Side-chain changes in a minibinder against a Mycobacteroides acyl carrier protein

The starting design is an 87-residue helical minibinder, modelled against acyl carrier protein from Mycobacteroides.

Target: MNSGNGTVHGVHEIIRGLAPLRRDEIATTDRIIDDLGYDSVRAVELCVVLEMEFELRPITETEAIGMRTVGDVVGLVLERIASSSNDECLS

Starting design: MSERSRERARERARALVDFVKEELKEYVKSPEGIEEARAEIEIFEKVLENMSEEEIERLEKIFKRALKKDGESLRQAMLYFIWFYAQ

Predicted complex (target, then binder):
């Protein structure tokens, strides 16, 4: 029930922490590049950190290009968790 | 940007490319995988030619972080960079 909220919070904290333009709060409509100041290198870092923190399968080129807003990134992570959920690790 | 600053950036870029080559040799074993990785590294090397020393240093740190997980993560980080630069 609450895992989705924890994931959203975690994704928000990662995005906020990596953003060159410092903010106390970010909104789902904030644009990664235009509002938060990401460049290509920071975008790579975001993908790497998300992959590690949420144990995601590799993000595809289409998905990476589609990460324009905070909401896009959150949606990607939530979708990946839902699709890989119970079979990720059986041990 | 001065010629000396440009030269330092090229040296760091070459070092980063060599780092990726060395580490992926440990991970990629099949002939098909080796050829795919070489093609990806060639594109990566060309993209780096246009980057500042500072940008290359940041990327190096990210790649080393990815490698702590495994070589596949390192290769994937290289691919993310190629894709985002093409934006």
């Amino acid at each position: 029930m609450n895992s989705g909220n924890g994931t959203v919070h975690g994704v928000h904290e990662i995005i906020r922490g990596l953003a060159p333009l410092r903010r106390d709060e970010i909104a789902t409509t904030d644009r990664i590049i235009d509002d938060l100041g990401y460049d290509s290198v920071r975008a790579v870092e975001l993908c790497v950190v998300l992959e590690m923190e949420f144990e995601l399968r590799p993000i595809t080129e289409t998905e990476a290009i589609g990460m324009r807003t905070v909401g896009d990134v959150v949606g990607l992570v939530l979708e990946r968790i839902a699709s890989s959920s119970n079979d990720e690790c059986l041990s | 940007m001065s010629e000396r600053s440009r030269e330092r950036a090229r040296e760091r870029a070459r070092a980063l490319v060599d780092f990726v080559k060395e580490e992926l040799k440990e991970y990629v074993k099949s002939p098909e995988g080796i050829e795919e990785a070489r093609a990806e590294i060639e594109i990566f090397e060309k993209v780096l030619e246009n980057m500042s020393e500072e940008e290359i240093e940041r990327l190096e740190k990210i790649f080393k972080r990815a490698l702590k997980k495994d070589g596949e993560s390192l290769r994937q980080a290289m691919l993310y960079f190629i894709w985002f630069y093409a934006q």

The binder meets the target with its third and fourth helices. On helix 3, R58, I62 and R65 lie along the target helix bearing V41, E45, V48 and M52. On helix 4, Y80, F81 and F84 gather around target V44, while Q76, W83 and the terminal Q87 follow the target from P58 to I65. All structures and outcomes here are computed predictions of the interface, not measurements. Each mutant is compared with the parent, the best design up to that point.

1. K69->R/Q76->S. Binder K69 grazes target E51 and M52; Q76 rests on target P58 and hydrogen-bonds to the I59 backbone. The model says the pair strengthens the interface, and this mutant becomes the parent. R69 hydrogen-bonds to the backbone of target E51 and L56, S76 only brushes P58, and binder A66 gains contact with target V48. Arginine's reach and multiple donors plausibly explain the gain, although neither change is tested alone.

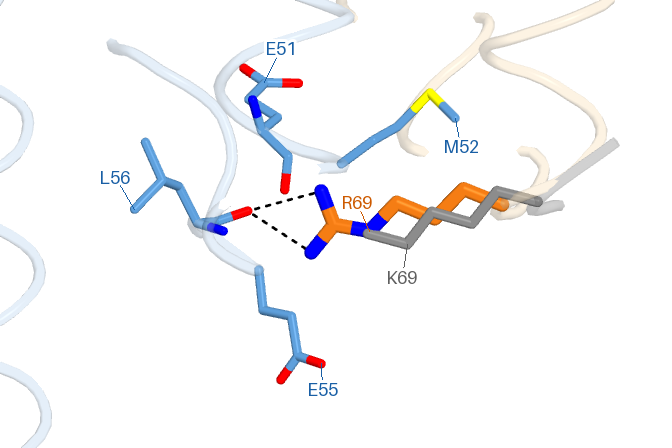
K69->R beside target E51, M52, E55 and L56, with the old side chain gray, the new one orange and target residues blue. Dashes in these pictures mark polar contacts in a single prediction; only those that persist from model to model count as bonds in the text.

2. F19->W/F84->L. Binder F19, on helix 1, has no lasting target contact, whereas F84 lies against target S40, A43, V44, C47 and A64. It would seem that the pair leaves predicted affinity far lower. W19 also stays off the target. L84 keeps S40 and A43 and adds a backbone hydrogen bond to S40, but loses the others. Either reduced burial at 84 or crowding of the binder's fold by tryptophan could be responsible.

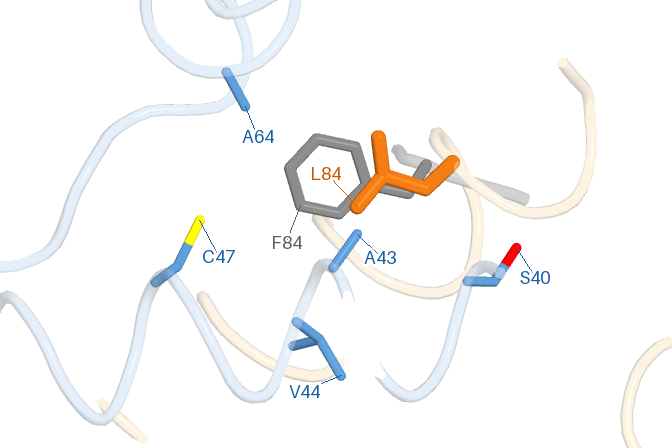
F84->L with target S40, A43, V44, C47 and A64.

3. R69->E. The parent's arginine hydrogen-bonds to the backbone of target E51 and L56. The modelled grip of this mutant loosens. E69 touches only target M52, and binder A66 loses target V48. Glutamate cannot donate those hydrogen bonds, and its charge probably suits this acidic region poorly.

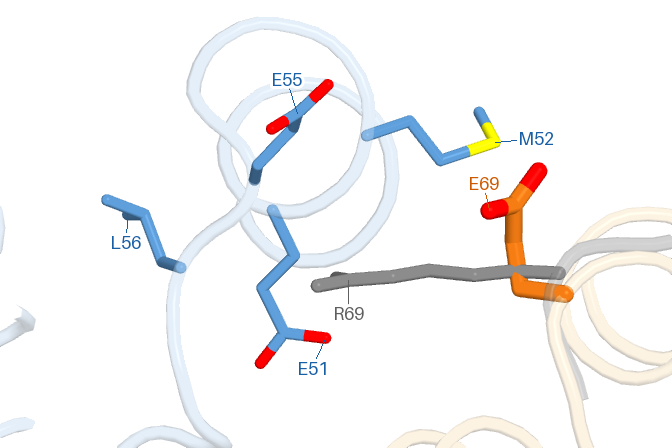
R69->E with target E51, M52, E55 and L56.

4. W83->H/F84->L. Binder W83 covers target T60, E61 and A64, next to the patch under F84. The model says the pair greatly weakens the interface. H83 touches only target I65 and L84 only S40, while binder Y80 loses its hydrogen bonds to target E51 and the I59 backbone. Shrinking both neighbors appears to unsettle helix 4, but their shares cannot be separated.

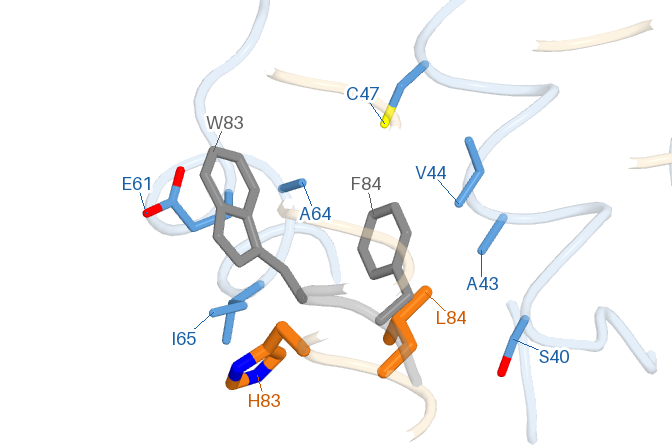
W83->H/F84->L with target S40, A43, V44, C47, E61, A64 and I65.

5. A66->Y. This helix 3 alanine sits against target V48. Predicted affinity comes out far lower. The mutant cannot be placed on the target with confidence, so its contacts are unknown. The helices probably approach too closely here to admit an aromatic ring.

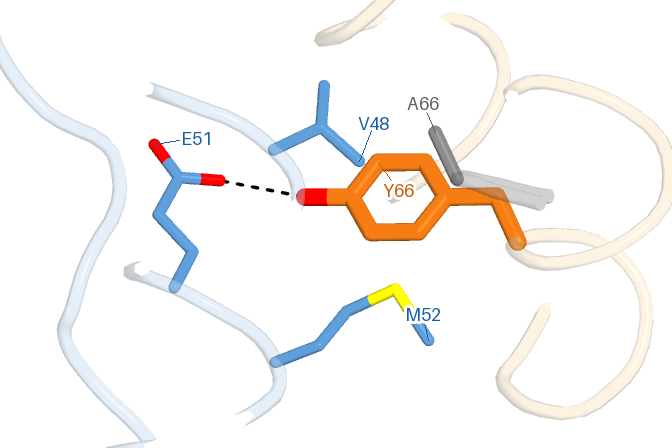
A66->Y with target V48, E51 and M52.

6. L59->K. Binder L59, on helix 3, only skims target V41. The predicted grip loosens sharply, and again no reliable binding pose emerges. So light a contact hardly explains the loss; the leucine may instead support the binder's own hydrophobic packing, where a charge would be costly.

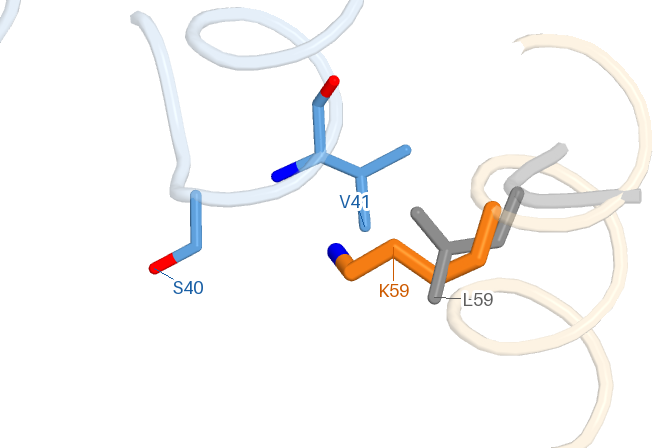
L59->K, laid onto the parent's pose, with target S40 and V41.

7. I62->T. Binder I62 contacts target V41, V44, E45 and V48. The model says the change strengthens the interface, and it is carried forward. T62 keeps all of these but V41, and binder L59 now reaches target V44. Threonine retains the branched shape with less bulk, which may let helix 3 settle closer.

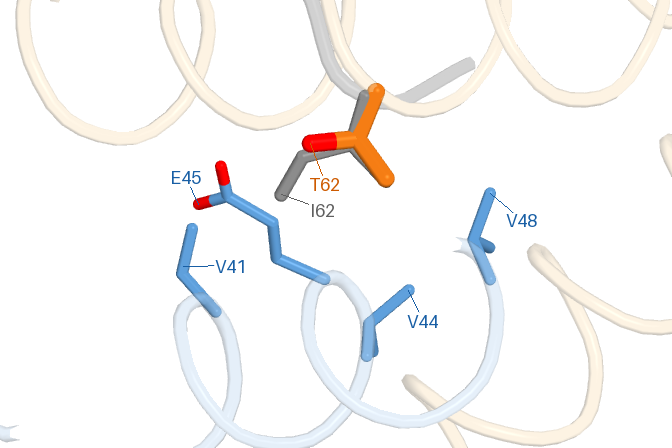
I62->T with target V41, V44, E45 and V48.

8. L59->I. In the new parent, binder L59 leans on target V44. It would seem that the change leaves predicted affinity much lower. I59 contacts target V41 instead, and binder F81 loses target S40. Since size and hydrophobicity are conserved, the position apparently depends on leucine's shape as well.

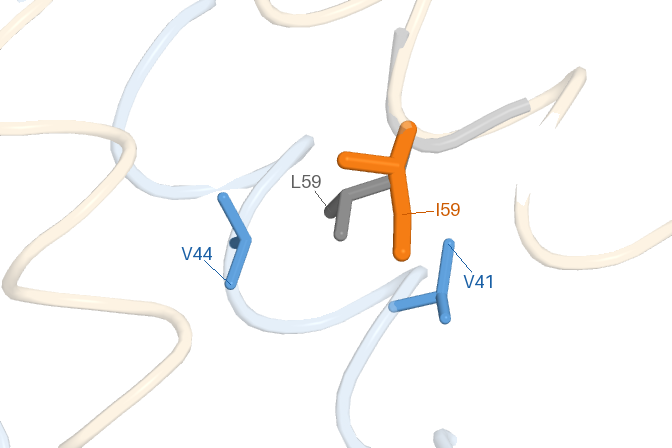
L59->I with target V41 and V44.

9. L59->V/F81->Y. Both binder residues touch target V44, and F81 also meets S40. The modelled grip loosens greatly. Valine makes no stable target contact, and Y81 keeps only V44. Helix 3 seems to shift: T62 loses target V44, A66 loses V48, and R65 loses its salt bridge to E45, despite new contacts with target V41 and V49. The earlier results at 59 make valine a likely cause, though the tyrosine may contribute.

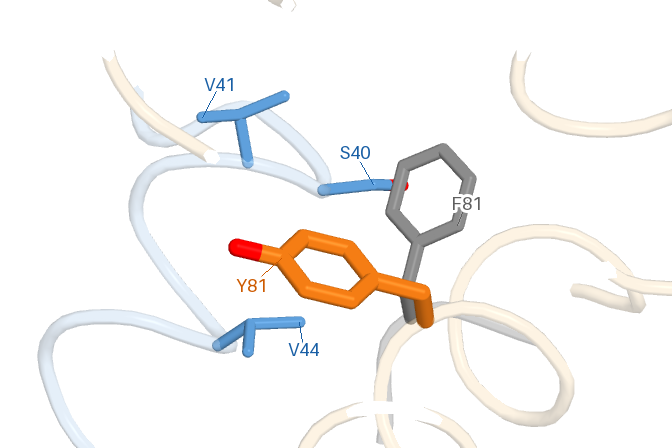
F81->Y with target S40, V41 and V44.

10. Y80->V/F84->L. Binder Y80 contacts target V44, C47, E51 and I59, hydrogen-bonding to E51 and the I59 backbone; F84 covers the adjoining patch from S40 to A64. The model says the pair strengthens the interface, and this mutant becomes the parent. V80 meets target V44 and A64, and L84 meets S40, A43, A64 and I65. Binder S76 now hydrogen-bonds to the target I59 backbone, although binder L59 leaves target V44. Leucine at 84 also appeared in mutants 2 and 4, so its effect may depend on its partners: removing both rings perhaps lets helix 4 reseat.

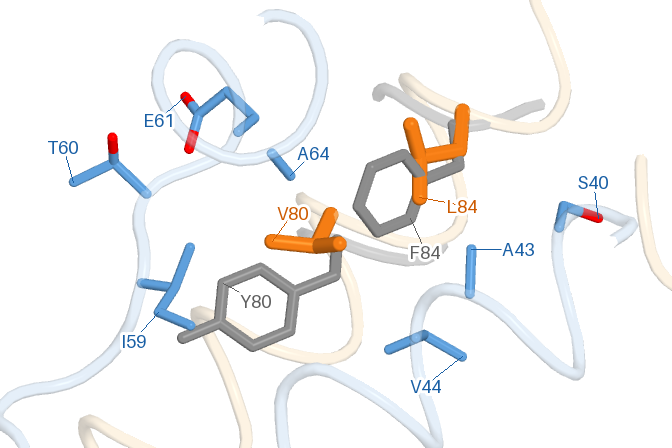
Y80->V/F84->L with target S40, A43, V44, I59, T60, E61 and A64.

11. K46->E/M51->L. Binder K46, on helix 2, makes no regular target contact, and the loop residue M51 touches target V41. Predicted affinity stays about where it was, and the parent is retained. E46 remains clear of the target and L51 just grazes V41, suggesting that both positions are peripheral.

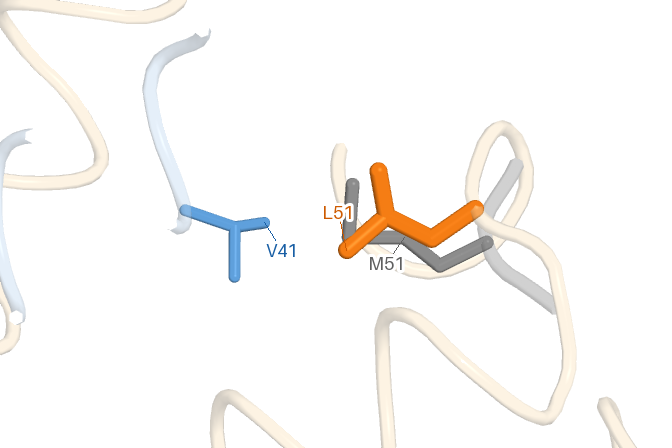
M51->L with target V41.

12. S73->A. This helix 4 serine lightly touches target P58. The modelled grip neither tightens nor loosens appreciably, so the serine stays. Alanine makes the same faint contact, implying that the hydroxyl adds little.

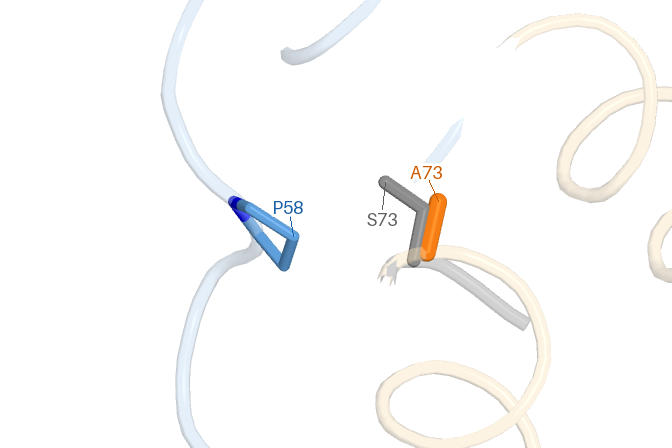
S73->A with target P58.

13. M51->L. The methionine next to target V41 is now changed alone. The model says this leaves the interface essentially intact, and the change is not kept. Leucine again only brushes V41, so the fuller methionine contact appears dispensable.

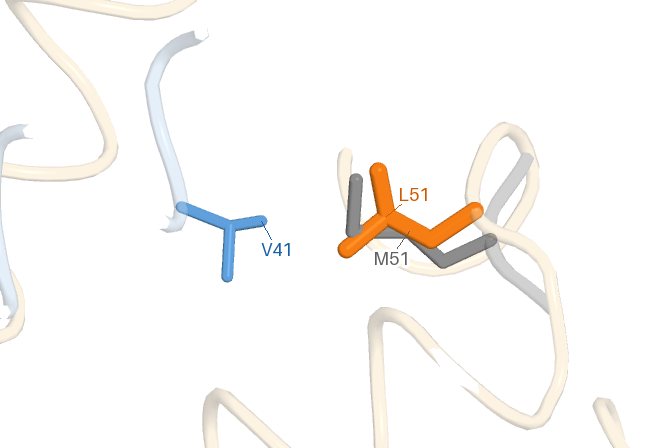
M51->L alone, with target V41.

14. R69->F. Binder R69 hydrogen-bonds to the backbone of target E51 and L56 and lies against M52. It would seem that the change leaves predicted affinity lower. F69 keeps M52 but forms no hydrogen bonds. Together with mutant 3, this suggests that the backbone bonds matter and that nonpolar contact cannot replace them.

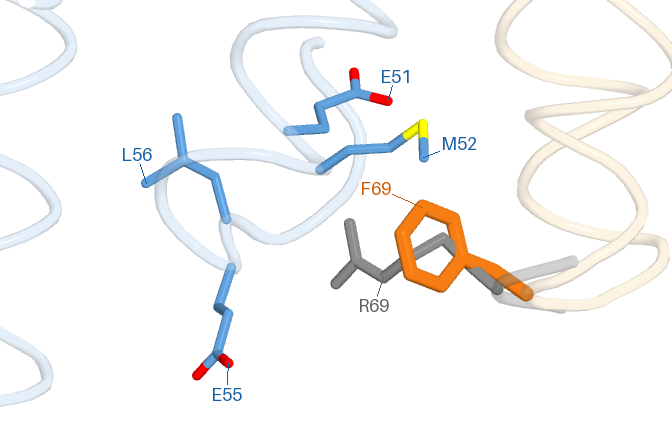
R69->F with target E51, M52, E55 and L56.

15. E72->V/Q87->W. Binder E72 rests on target P58, and Q87 on target I65. The predicted grip loosens. V72 scarcely reaches P58, and W87 finds no partner beyond I65. The shorter valine or a largely exposed tryptophan could account for the loss.

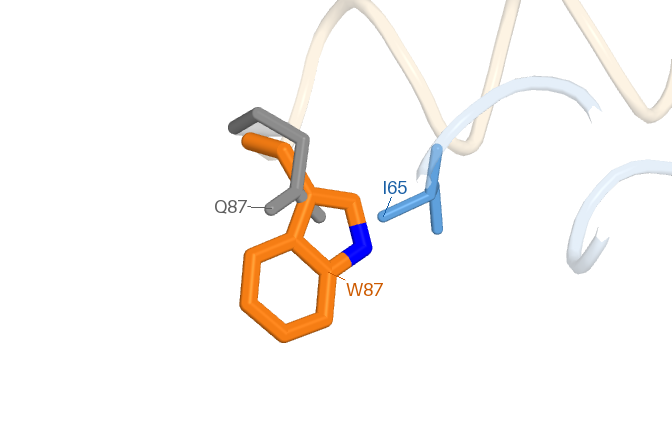
Q87->W with target I65.

16. S73->D. The parent's serine has only its glancing contact with target P58. The model says the change weakens the interface. D73 sits near target E51, and binder E72 loses P58. Because alanine is tolerated here, repulsion between the carboxylates is the likely cause.

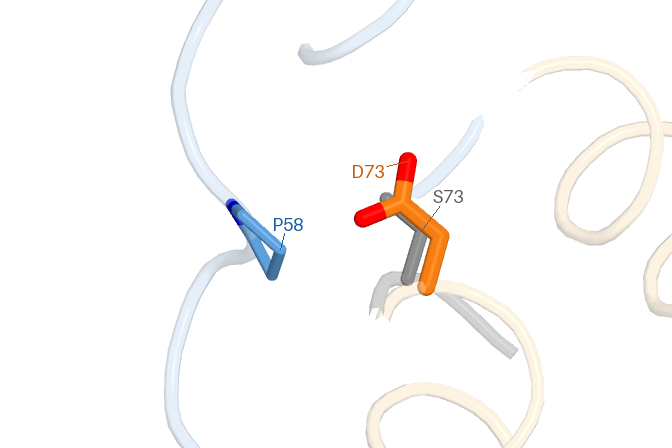
S73->D with target P58.

17. E72->L/L84->V. Binder E72 touches target P58, and L84 spans target S40, A43, A64 and I65. Predicted affinity remains roughly unchanged, and the parent stands. L72 keeps P58, V84 keeps only S40 and A43, and binder R65 loses its salt bridge to target E45. The contacts do not explain why these losses cost so little.

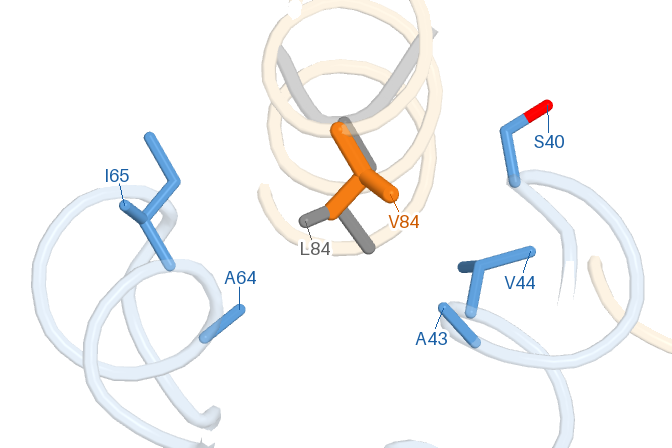
L84->V with target S40, A43, V44, A64 and I65.

The best design overall is mutant 10, which carries I62->T/K69->R/Q76->S/Y80->V/F84->L. Its interface is modelled with confidence, and its predicted binding is far better than that of the starting design.

Final design: MSERSRERARERARALVDFVKEELKEYVKSPEGIEEARAEIEIFEKVLENMSEEEIERLEKTFKRALKRDGESLRSAMLVFIWLYAQ

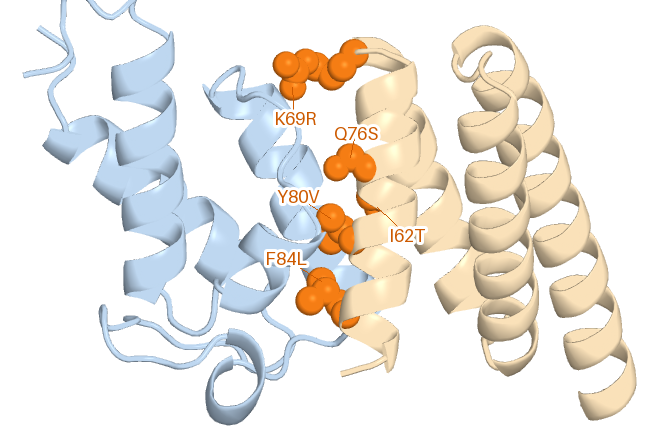
The final complex, with the target pale blue, the binder pale orange and side chains that differ from the start as orange spheres.

Against this target, the predictions favor compact side chains over the nonpolar surface around V44, V48 and A64, with polar anchors at its edges. On binder helix 3, that means threonine at 62, alanine at 66 and leucine at 59, which may serve mainly the fold. Arginine at 69 donates hydrogen bonds to the backbone of target E51 and L56, while binder R58 and R65, never varied here, form salt bridges with target E45. On helix 4, the favored arrangement has serine at 76 bonding to the target I59 backbone and valine at 80 paired with leucine at 84, alongside the retained F81 and W83. Binder positions 46 and 51 appear more forgiving.

The predictions disfavor a bulky ring at binder position 66, charged or beta-branched replacements at 59, loss of the donors at 69, and acidic residues at 69 or 73, near target E51. They also caution against shrinking 83 and 84 together while tyrosine remains at 80.